Client: What surface does this minibinder cover on ribosomal protein bL25 from Chlamydia trachomatis serovar D?

The target is: MELVVQSRETDKKSVIKKIRQQGGIPAVLYSGGKSLANIVVDARVFSKFLSTLESGALASTVFTLSYEGREIKALVKDIQYHVTTYDVIHLDFEELVDGRDVRLNIPIRCINTVDCVGVKLGGSLRQVIRCIRVVCKPKDIVPFLELDVQSLGLSQTLKLSDICIPEGIRPVTSLKEVAVTVARR

The starting binder is: GEAEERQWLYTLRLMRRQYNRLYEDYQYAREEGDFGRAYFLRQEMIDLARDIDEAEEEFEEFRRRQQ

Computed backbone of the complex, before any changes:
């Protein structure tokens, strides 16, 4: 996801209020635990992108920030919403540096659900674990991991070890945990 | 049947156990000052709570059909 971002002043409530009134989201870009830049993200562009995301996918989305003539790859590390309008009011980005390990949650997508044996028999597919925490290099980040549920029958389960995990991604969660089950409807 | 009811109870137990694990991870993240991780864990908890409510409703419908 590409975002054009602009520098901003850090300190005045009047500036932050004006940014939001002009359709911007104040944000901070961090690298190595330090604030790298204070920036503004276009609220309409970001909100439109959010509307296209599957649940839980934001944490695994790689943004390319166009900042001061450079492209900086980053993850969203924090997001703040207005309590009544649910507008995004602040973002924190963490820079992705080549060769530096990153920890993130990656959502699990069940695939072949239409062909799931248990569902064809009238069962209710229930996903118990929706994300796993992993360590990988920025180049190995994927937006989701696939779990094939085709062969899952009534009263059966699939575990996290049944996920197709690409090379380079190291899960830090125990893979012995149940991810998906089918119960009779 | 009795077997189907046991499967529903097992499914609900798994979902509730996962919720408790997310809550523990959430509390740990807050104690360590990892507020970004805490935010995303809270979102996971909200989604799972909704799924649990839906599963409980389906289970109650299943029980009614057995009567």
């Amino acid at each position: 996801m590409e975002l054009v971002v602009q520098s901003r002043e850090t300190d005045k409530k009047s500036v932050i209020k004006k940014i939001r009134q002009q359709g911007g989201i104040p944000a901070v870009l961090y690298s190595g635990g330090k604030s790298l830049a204070n920036i503004v993200v276009d609220a309409r562009v970001f909100s439109k992108f959010l509307s296209t995301l599957e649940s839980g996918a934001l944490a695994s989305t790689v943004f390319t920030l166009s900042y001061e003539g450079r492209e900086i790859k980053a993850l969203v590390k924090d997001i703040q919403y207005h309590v009544t309008t649910y507008d995004v009011i602040h973002l924190d980005f963490e820079e992705l540096v080549d060769g530096r390990d990153v920890r993130l949650n990656i959502p699990i997508r069940c695939i072949n659900t239409v062909d799931c044996v248990g569902v064809k028999l009238g069962g209710s597919l229930r996903q118990v674990i929706r994300c796993i925490r992993v360590v990988c290099k920025p180049k190995d980040i994927v937006p989701f991991l696939e779990l094939d549920v085709q062969s899952l029958g009534l009263s059966q389960t699939l575990k996290l070890s049944d996920i197709c995990i690409p090379e380079g991604i190291r899960p830090v969660t125990s893979l012995k945990e149940v991810a998906v089950t089918v119960a009779r409807r | 049947g009795e077997a189907e009811e046991r499967q529903w109870l097992y499914t609900l137990r798994l979902m509730r156990r996962q919720y408790n694990r997310l809550y523990e991870d959430y509390q740990y993240a807050r104690e360590e000052g990892d507020f970004g991780r805490a935010y995303f864990l809270r979102q996971e908890m909200i989604d799972l709570a909704r799924d649990i409510d839906e599963a409980e409703e389906e289970f109650e419908e299943f029980r009614r059909r057995q009567q």

Consultant: Its two helices lie across strands and loops, where a nonpolar patch of target Val128, Ile129 and Val178 sits among charged residues, many of them arginines. All the structures and binding effects we discuss are computed, not measured. Mutated residues always belong to the binder, and their contact partners to the target.

Client: Phe40, on helix 2, rests against Ala59, Val76 and Lys77. What does F40R do?

Consultant: Predicted binding is greatly reduced from the start, and the binder has no reliable placement. Arginine probably gives up nonpolar packing while bringing positive charge near target Lys77.

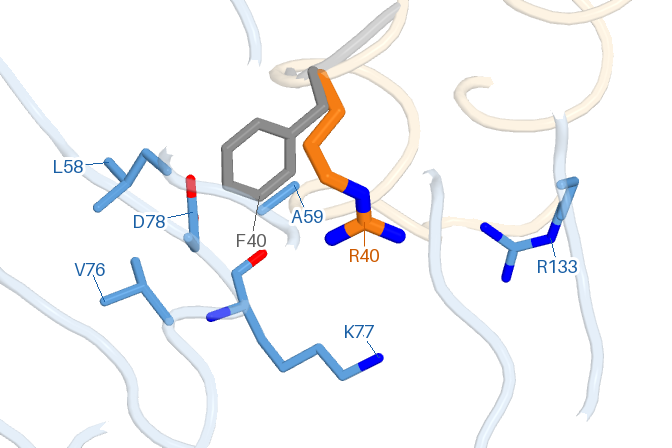
F40R overlaid on the starting pose near target Ala59, Val76 and Lys77, with the old side chain gray, the new one orange and target residues blue. Dashes in these pictures mark polar contacts in a single prediction; the text goes by what most predictions agree on, which may be fewer bonds.

Client: On helix 1, Leu14 nestles against Val128 and Val178. How about L14F?

Consultant: That design is far less likely to bind, by the model, and its position is uncertain. The ring is hydrophobic too, but may be too bulky here.

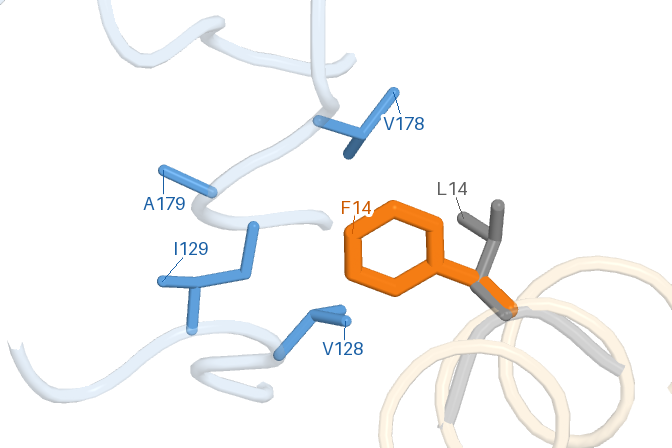
L14F overlaid on the starting pose beside target Val128, Ile129 and Val178.

Client: Glu58, on helix 2, hydrogen-bonds to Ser124 and forms salt bridges with Arg126 and Arg185. What happens with E58Q?

Consultant: Computed binding goes down sharply, leaving no dependable complex. Glutamine has a similar size and can still hydrogen-bond, so the missing negative charge is the likely cause.

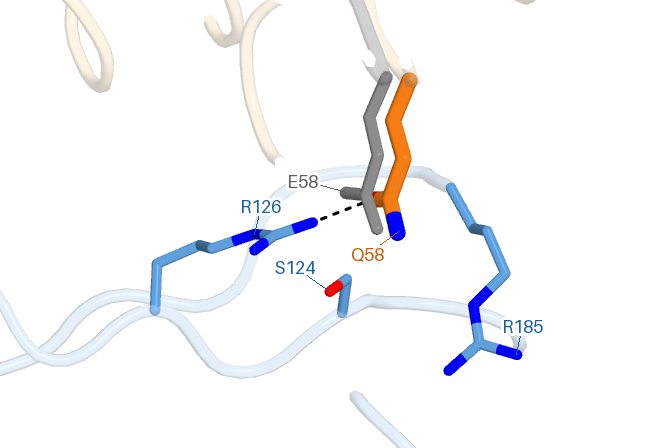
E58Q with target Ser124, Arg126 and Arg185.

Client: And L14G, removing the side chain that meets those two valines?

Consultant: It is predicted to be very harmful, with no settled binding mode. Glycine loses the packing and can loosen a helix. Together with L14F, this suggests the site needs a medium-sized nonpolar residue.

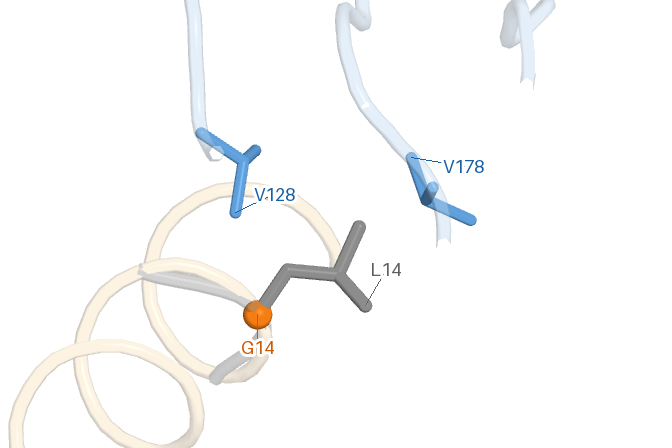
L14G overlaid on the starting pose beside target Val128 and Val178.

Client: Asp51, on helix 2, pairs with Arg130. What about D51Q?

Consultant: Predicted binding falls far below the start, and the model cannot place the binder with confidence. A neutral amide cannot keep that salt bridge, which may explain the loss.

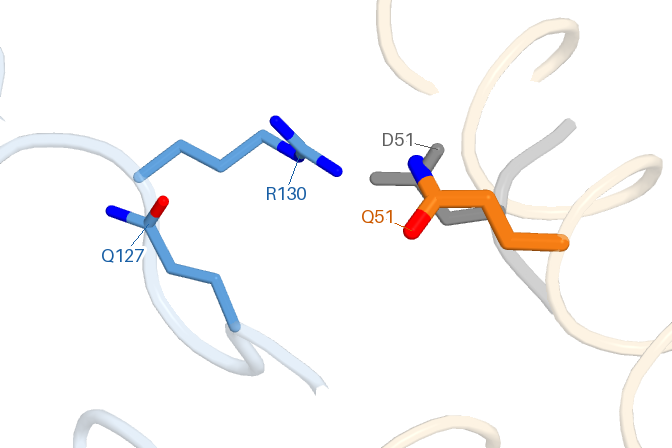
D51Q with target Gln127 and Arg130.

Client: Y39K+F62L changes helix 2 twice. Tyr39 lies against Ile79 and Tyr81, while Phe62 only grazes Arg184 and Arg185.

Consultant: By the model, this design is much less likely to bind, and no trustworthy arrangement emerges. Both aromatic rings go at once, so neither mutation can take the blame alone.

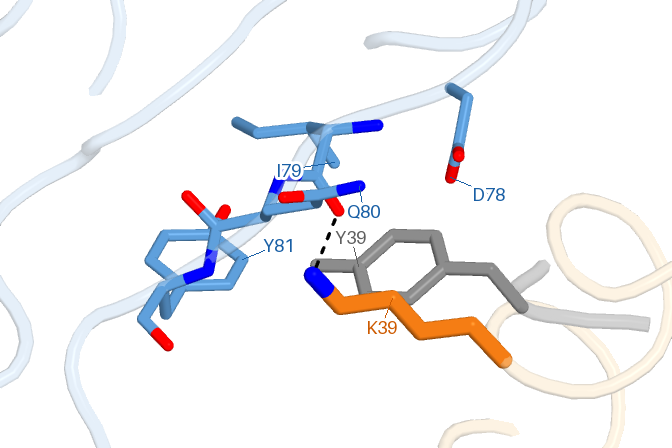
Y39K with target Asp78, Ile79 and Tyr81.

Client: Glu4, early in helix 1, leans on Arg184. Does E4D matter?

Consultant: Predicted binding is greatly improved, making this the best design so far, and E4D is carried forward. Asp4 keeps the contact and adds a salt bridge with Arg184, probably because the shorter side chain positions its charge better. Elsewhere, binder Phe40 loses touch with Val76 and Lys77.

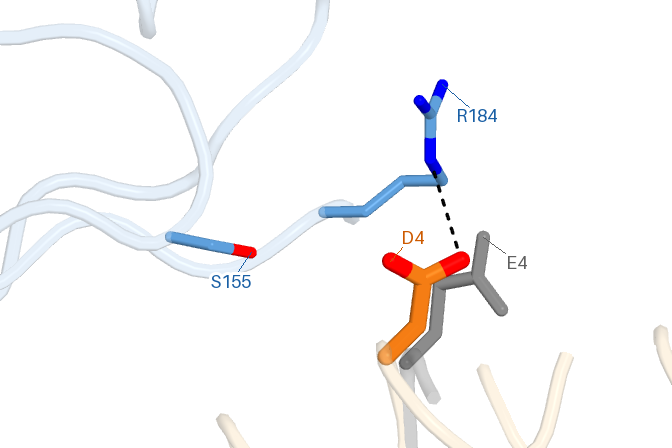
E4D with target Ser155 and Arg184.

Client: What does adding F35N+E54I do? On helix 2, Phe35 just brushes Asp78, as Glu54 does Arg126.

Consultant: Predicted binding is essentially unchanged, so the pair is not kept. Both new residues remain marginal contacts. Binder Ala55 loses its packing with Arg126, and binder Glu58 its bridge to Arg185; the contacts don't explain why that costs so little.

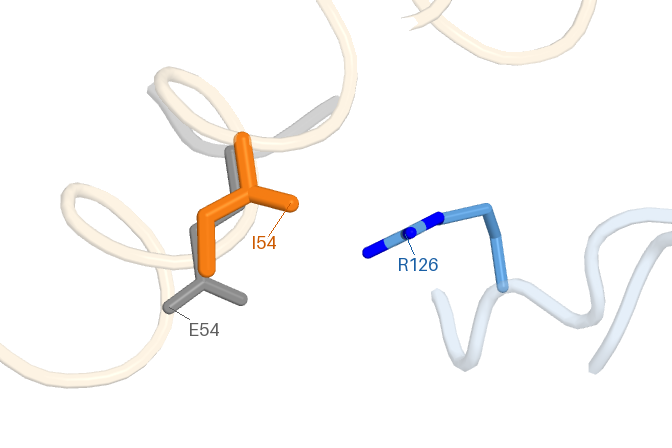
E54I with target Arg126.

Client: Arg65, near the end of helix 2, hardly reaches Arg185. How does R65D fare?

Consultant: Computed binding goes down relative to the E4D design. Asp65 makes no lasting target contact. An acid near an arginine might seem attractive, and the contacts offer no clear reason for the drop.

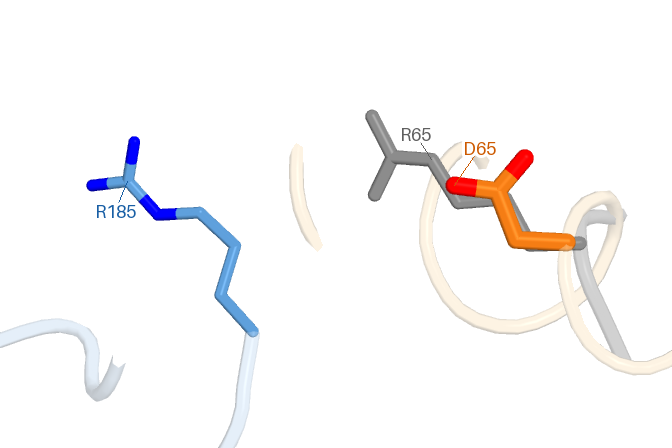
R65D with target Arg185.

Client: Met15, on helix 1, lightly touches Gln127 and Val128. What about M15V?

Consultant: The mutation is predicted to be very harmful, leaving the binder's position unresolved. Such light contacts don't account for that, though valine's branched side chain may destabilize the helix.

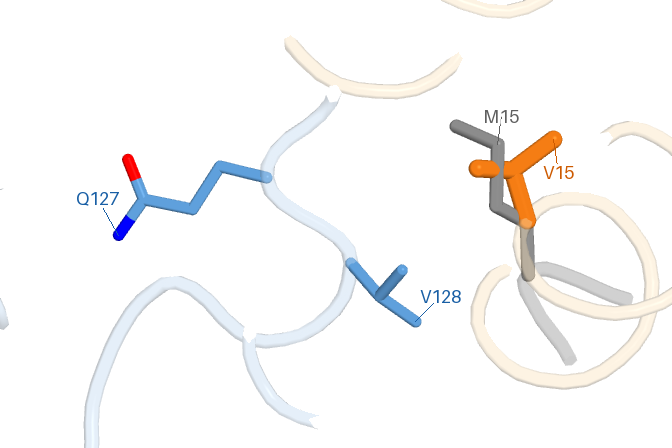
M15V with target Gln127 and Val128.

Client: Consider D47A+E58R. Asp47, on helix 2, hydrogen-bonds to Ser55, and Glu58 engages Ser124, Arg126 and Arg185.

Consultant: Predicted binding is severely reduced, with no convincing complex. Arg58 would plausibly repel the target arginines, consistent with E58Q, but the share due to D47A cannot be separated.

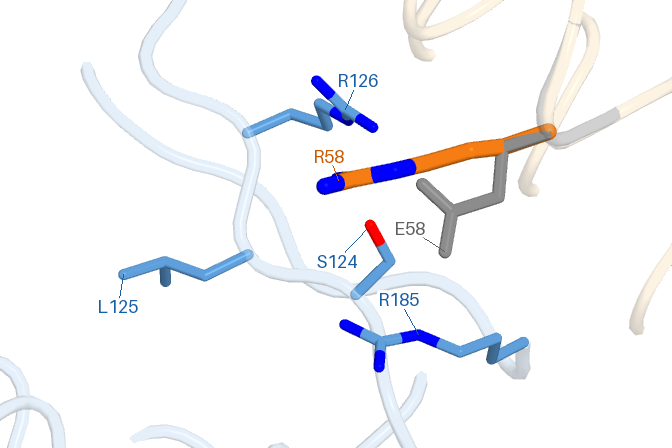
E58R overlaid on the earlier design's pose near target Ser124, Arg126 and Arg185.

Client: Tyr39 now lies against Ile79 and Tyr81 and hydrogen-bonds to the latter. What comes of Y39N?

Consultant: It is more likely to bind, by the model, and Y39N joins E4D in the best design so far. Asn39 hydrogen-bonds to Asp78 instead, while binder Phe40 leaves Leu58 and gains Asn105 and Cys131. The smaller polar residue may let this stretch of helix sit better.

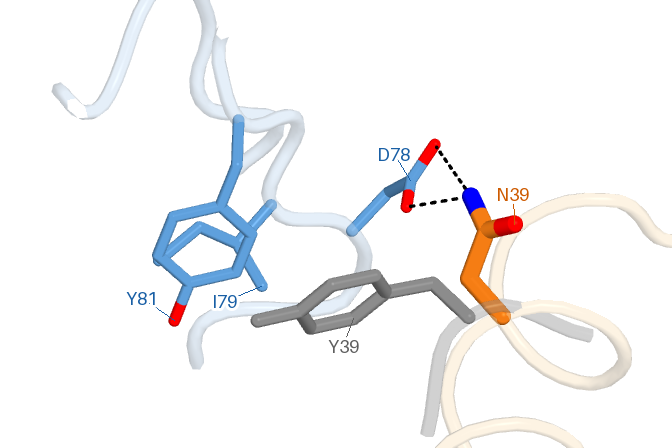
Y39N with target Asp78, Ile79 and Tyr81.

Client: And N39K, replacing the asparagine that bonds to Asp78?

Consultant: Computed binding goes down, so Asn39 stays. Lys39 does pack against Asp78, form a salt bridge with it and hydrogen-bond to the Ile79 backbone, so the contacts alone don't explain this. Perhaps the site suits a compact residue better than either lysine or tyrosine.

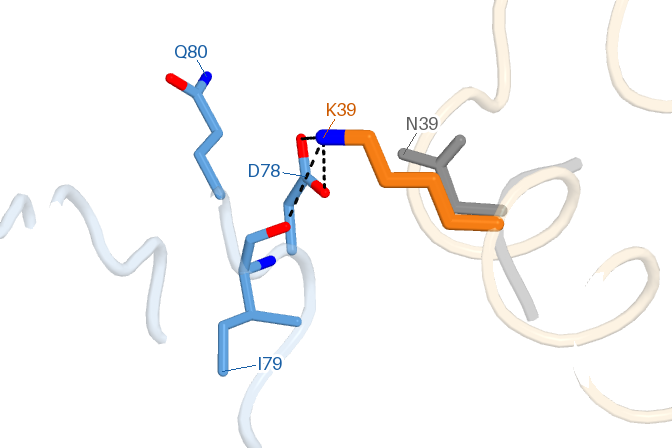
N39K with target Asp78, Ile79 and Gln80.

Client: What about Q7F+R37Q? Gln7, on helix 1, touches Ser155 and Ala183 and hydrogen-bonds to the Val182 backbone. Arg37, on helix 2, sits against the similarly charged Arg133.

Consultant: The pair is predicted to be helpful, and both enter the best design so far. Phe7 spreads across Ser155, Gln156, Thr157, Thr181, Val182 and Ala183. Gln37 stays against Arg133 and hydrogen-bonds to it and Asn105. Binder Arg21, Glu44 and Phe62 also gain packing with Glu177, Cys131 and Arg184, respectively. Broader packing and relieved repulsion are both plausible reasons, but neither mutation appears alone.

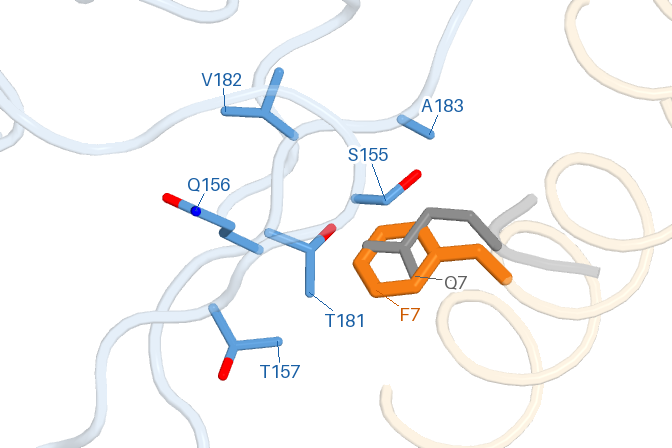
Q7F with target Ser155, Gln156, Thr157, Thr181, Val182 and Ala183.

Client: Arg21, on helix 1, lies along Glu177 in a salt bridge. What does R21K do?

Consultant: Computed binding stays about level, and Arg21 is retained. Lys21 has no persistent target contact, so this bridge seems dispensable, perhaps because binder Arg17 also pairs with Glu177.

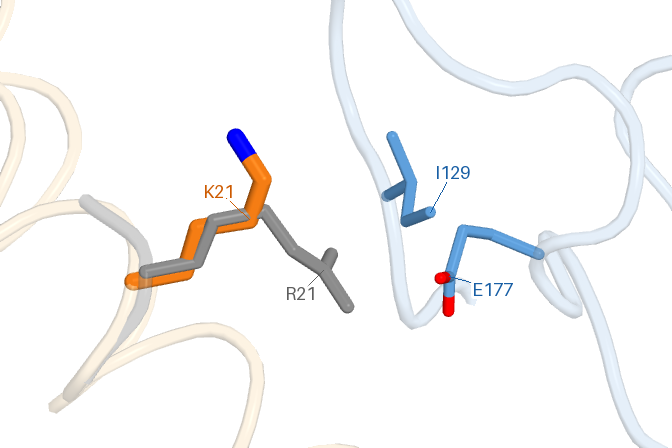
R21K with target Ile129 and Glu177.

Client: How about L14M+D47E? Leu14 still meets Val128 and Val178, and Asp47 now forms a salt bridge with Arg130.

Consultant: Together they are predicted to be harmless, but bring no clear gain and are not kept. Met14 covers the same valines, fitting a preference for medium nonpolar residues. Glu47 only skims Arg130, where other binder acids may compensate.

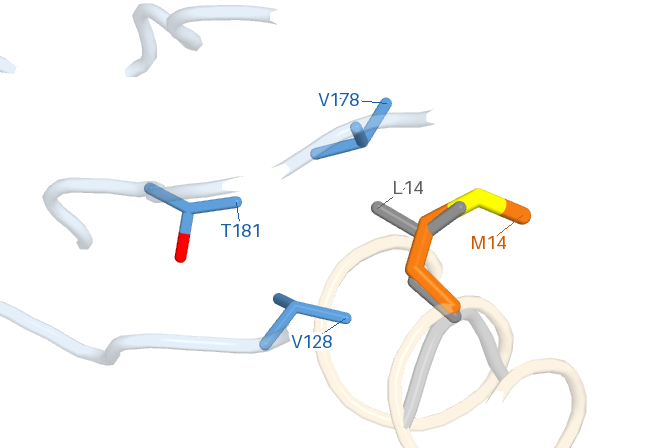
L14M with target Val128, Val178 and Thr181.

Client: Which design comes out best overall?

Consultant: The one carrying E4D+Q7F+R37Q+Y39N, with a confidently modelled interface and predicted binding far above the start.

Its sequence is: GEADERFWLYTLRLMRRQYNRLYEDYQYAREEGDFGQANFLRQEMIDLARDIDEAEEEFEEFRRRQQ

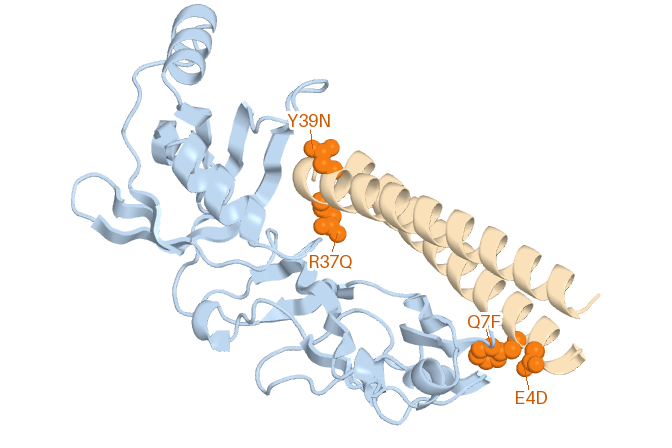
The whole final complex, with the target pale blue, the binder pale orange and the side chains of E4D+Q7F+R37Q+Y39N as orange spheres.

Client: So what does this target want from a binder?

Consultant: The predictions favor acids facing its arginines: binder Asp4 at Arg184, Asp51 at Arg130, and Glu58 at Arg126 and Arg185. They favor a medium nonpolar side chain at binder position 14, against Val128 and Val178, and Phe40 against Ala59, Asn105 and Cys131. Compact, polar Asn39 suits target Asp78, and the binder's aromatic Phe7 and neutral Gln37 are favored as a pair.

On the binder, they argue against neutralizing positions 51 or 58, arginine at 40, glycine or phenylalanine at 14, lysine at 39, valine at 15 and aspartate at 65. An extra salt bridge does not guarantee better predicted binding, so charge appears to help only where the side chain also fits.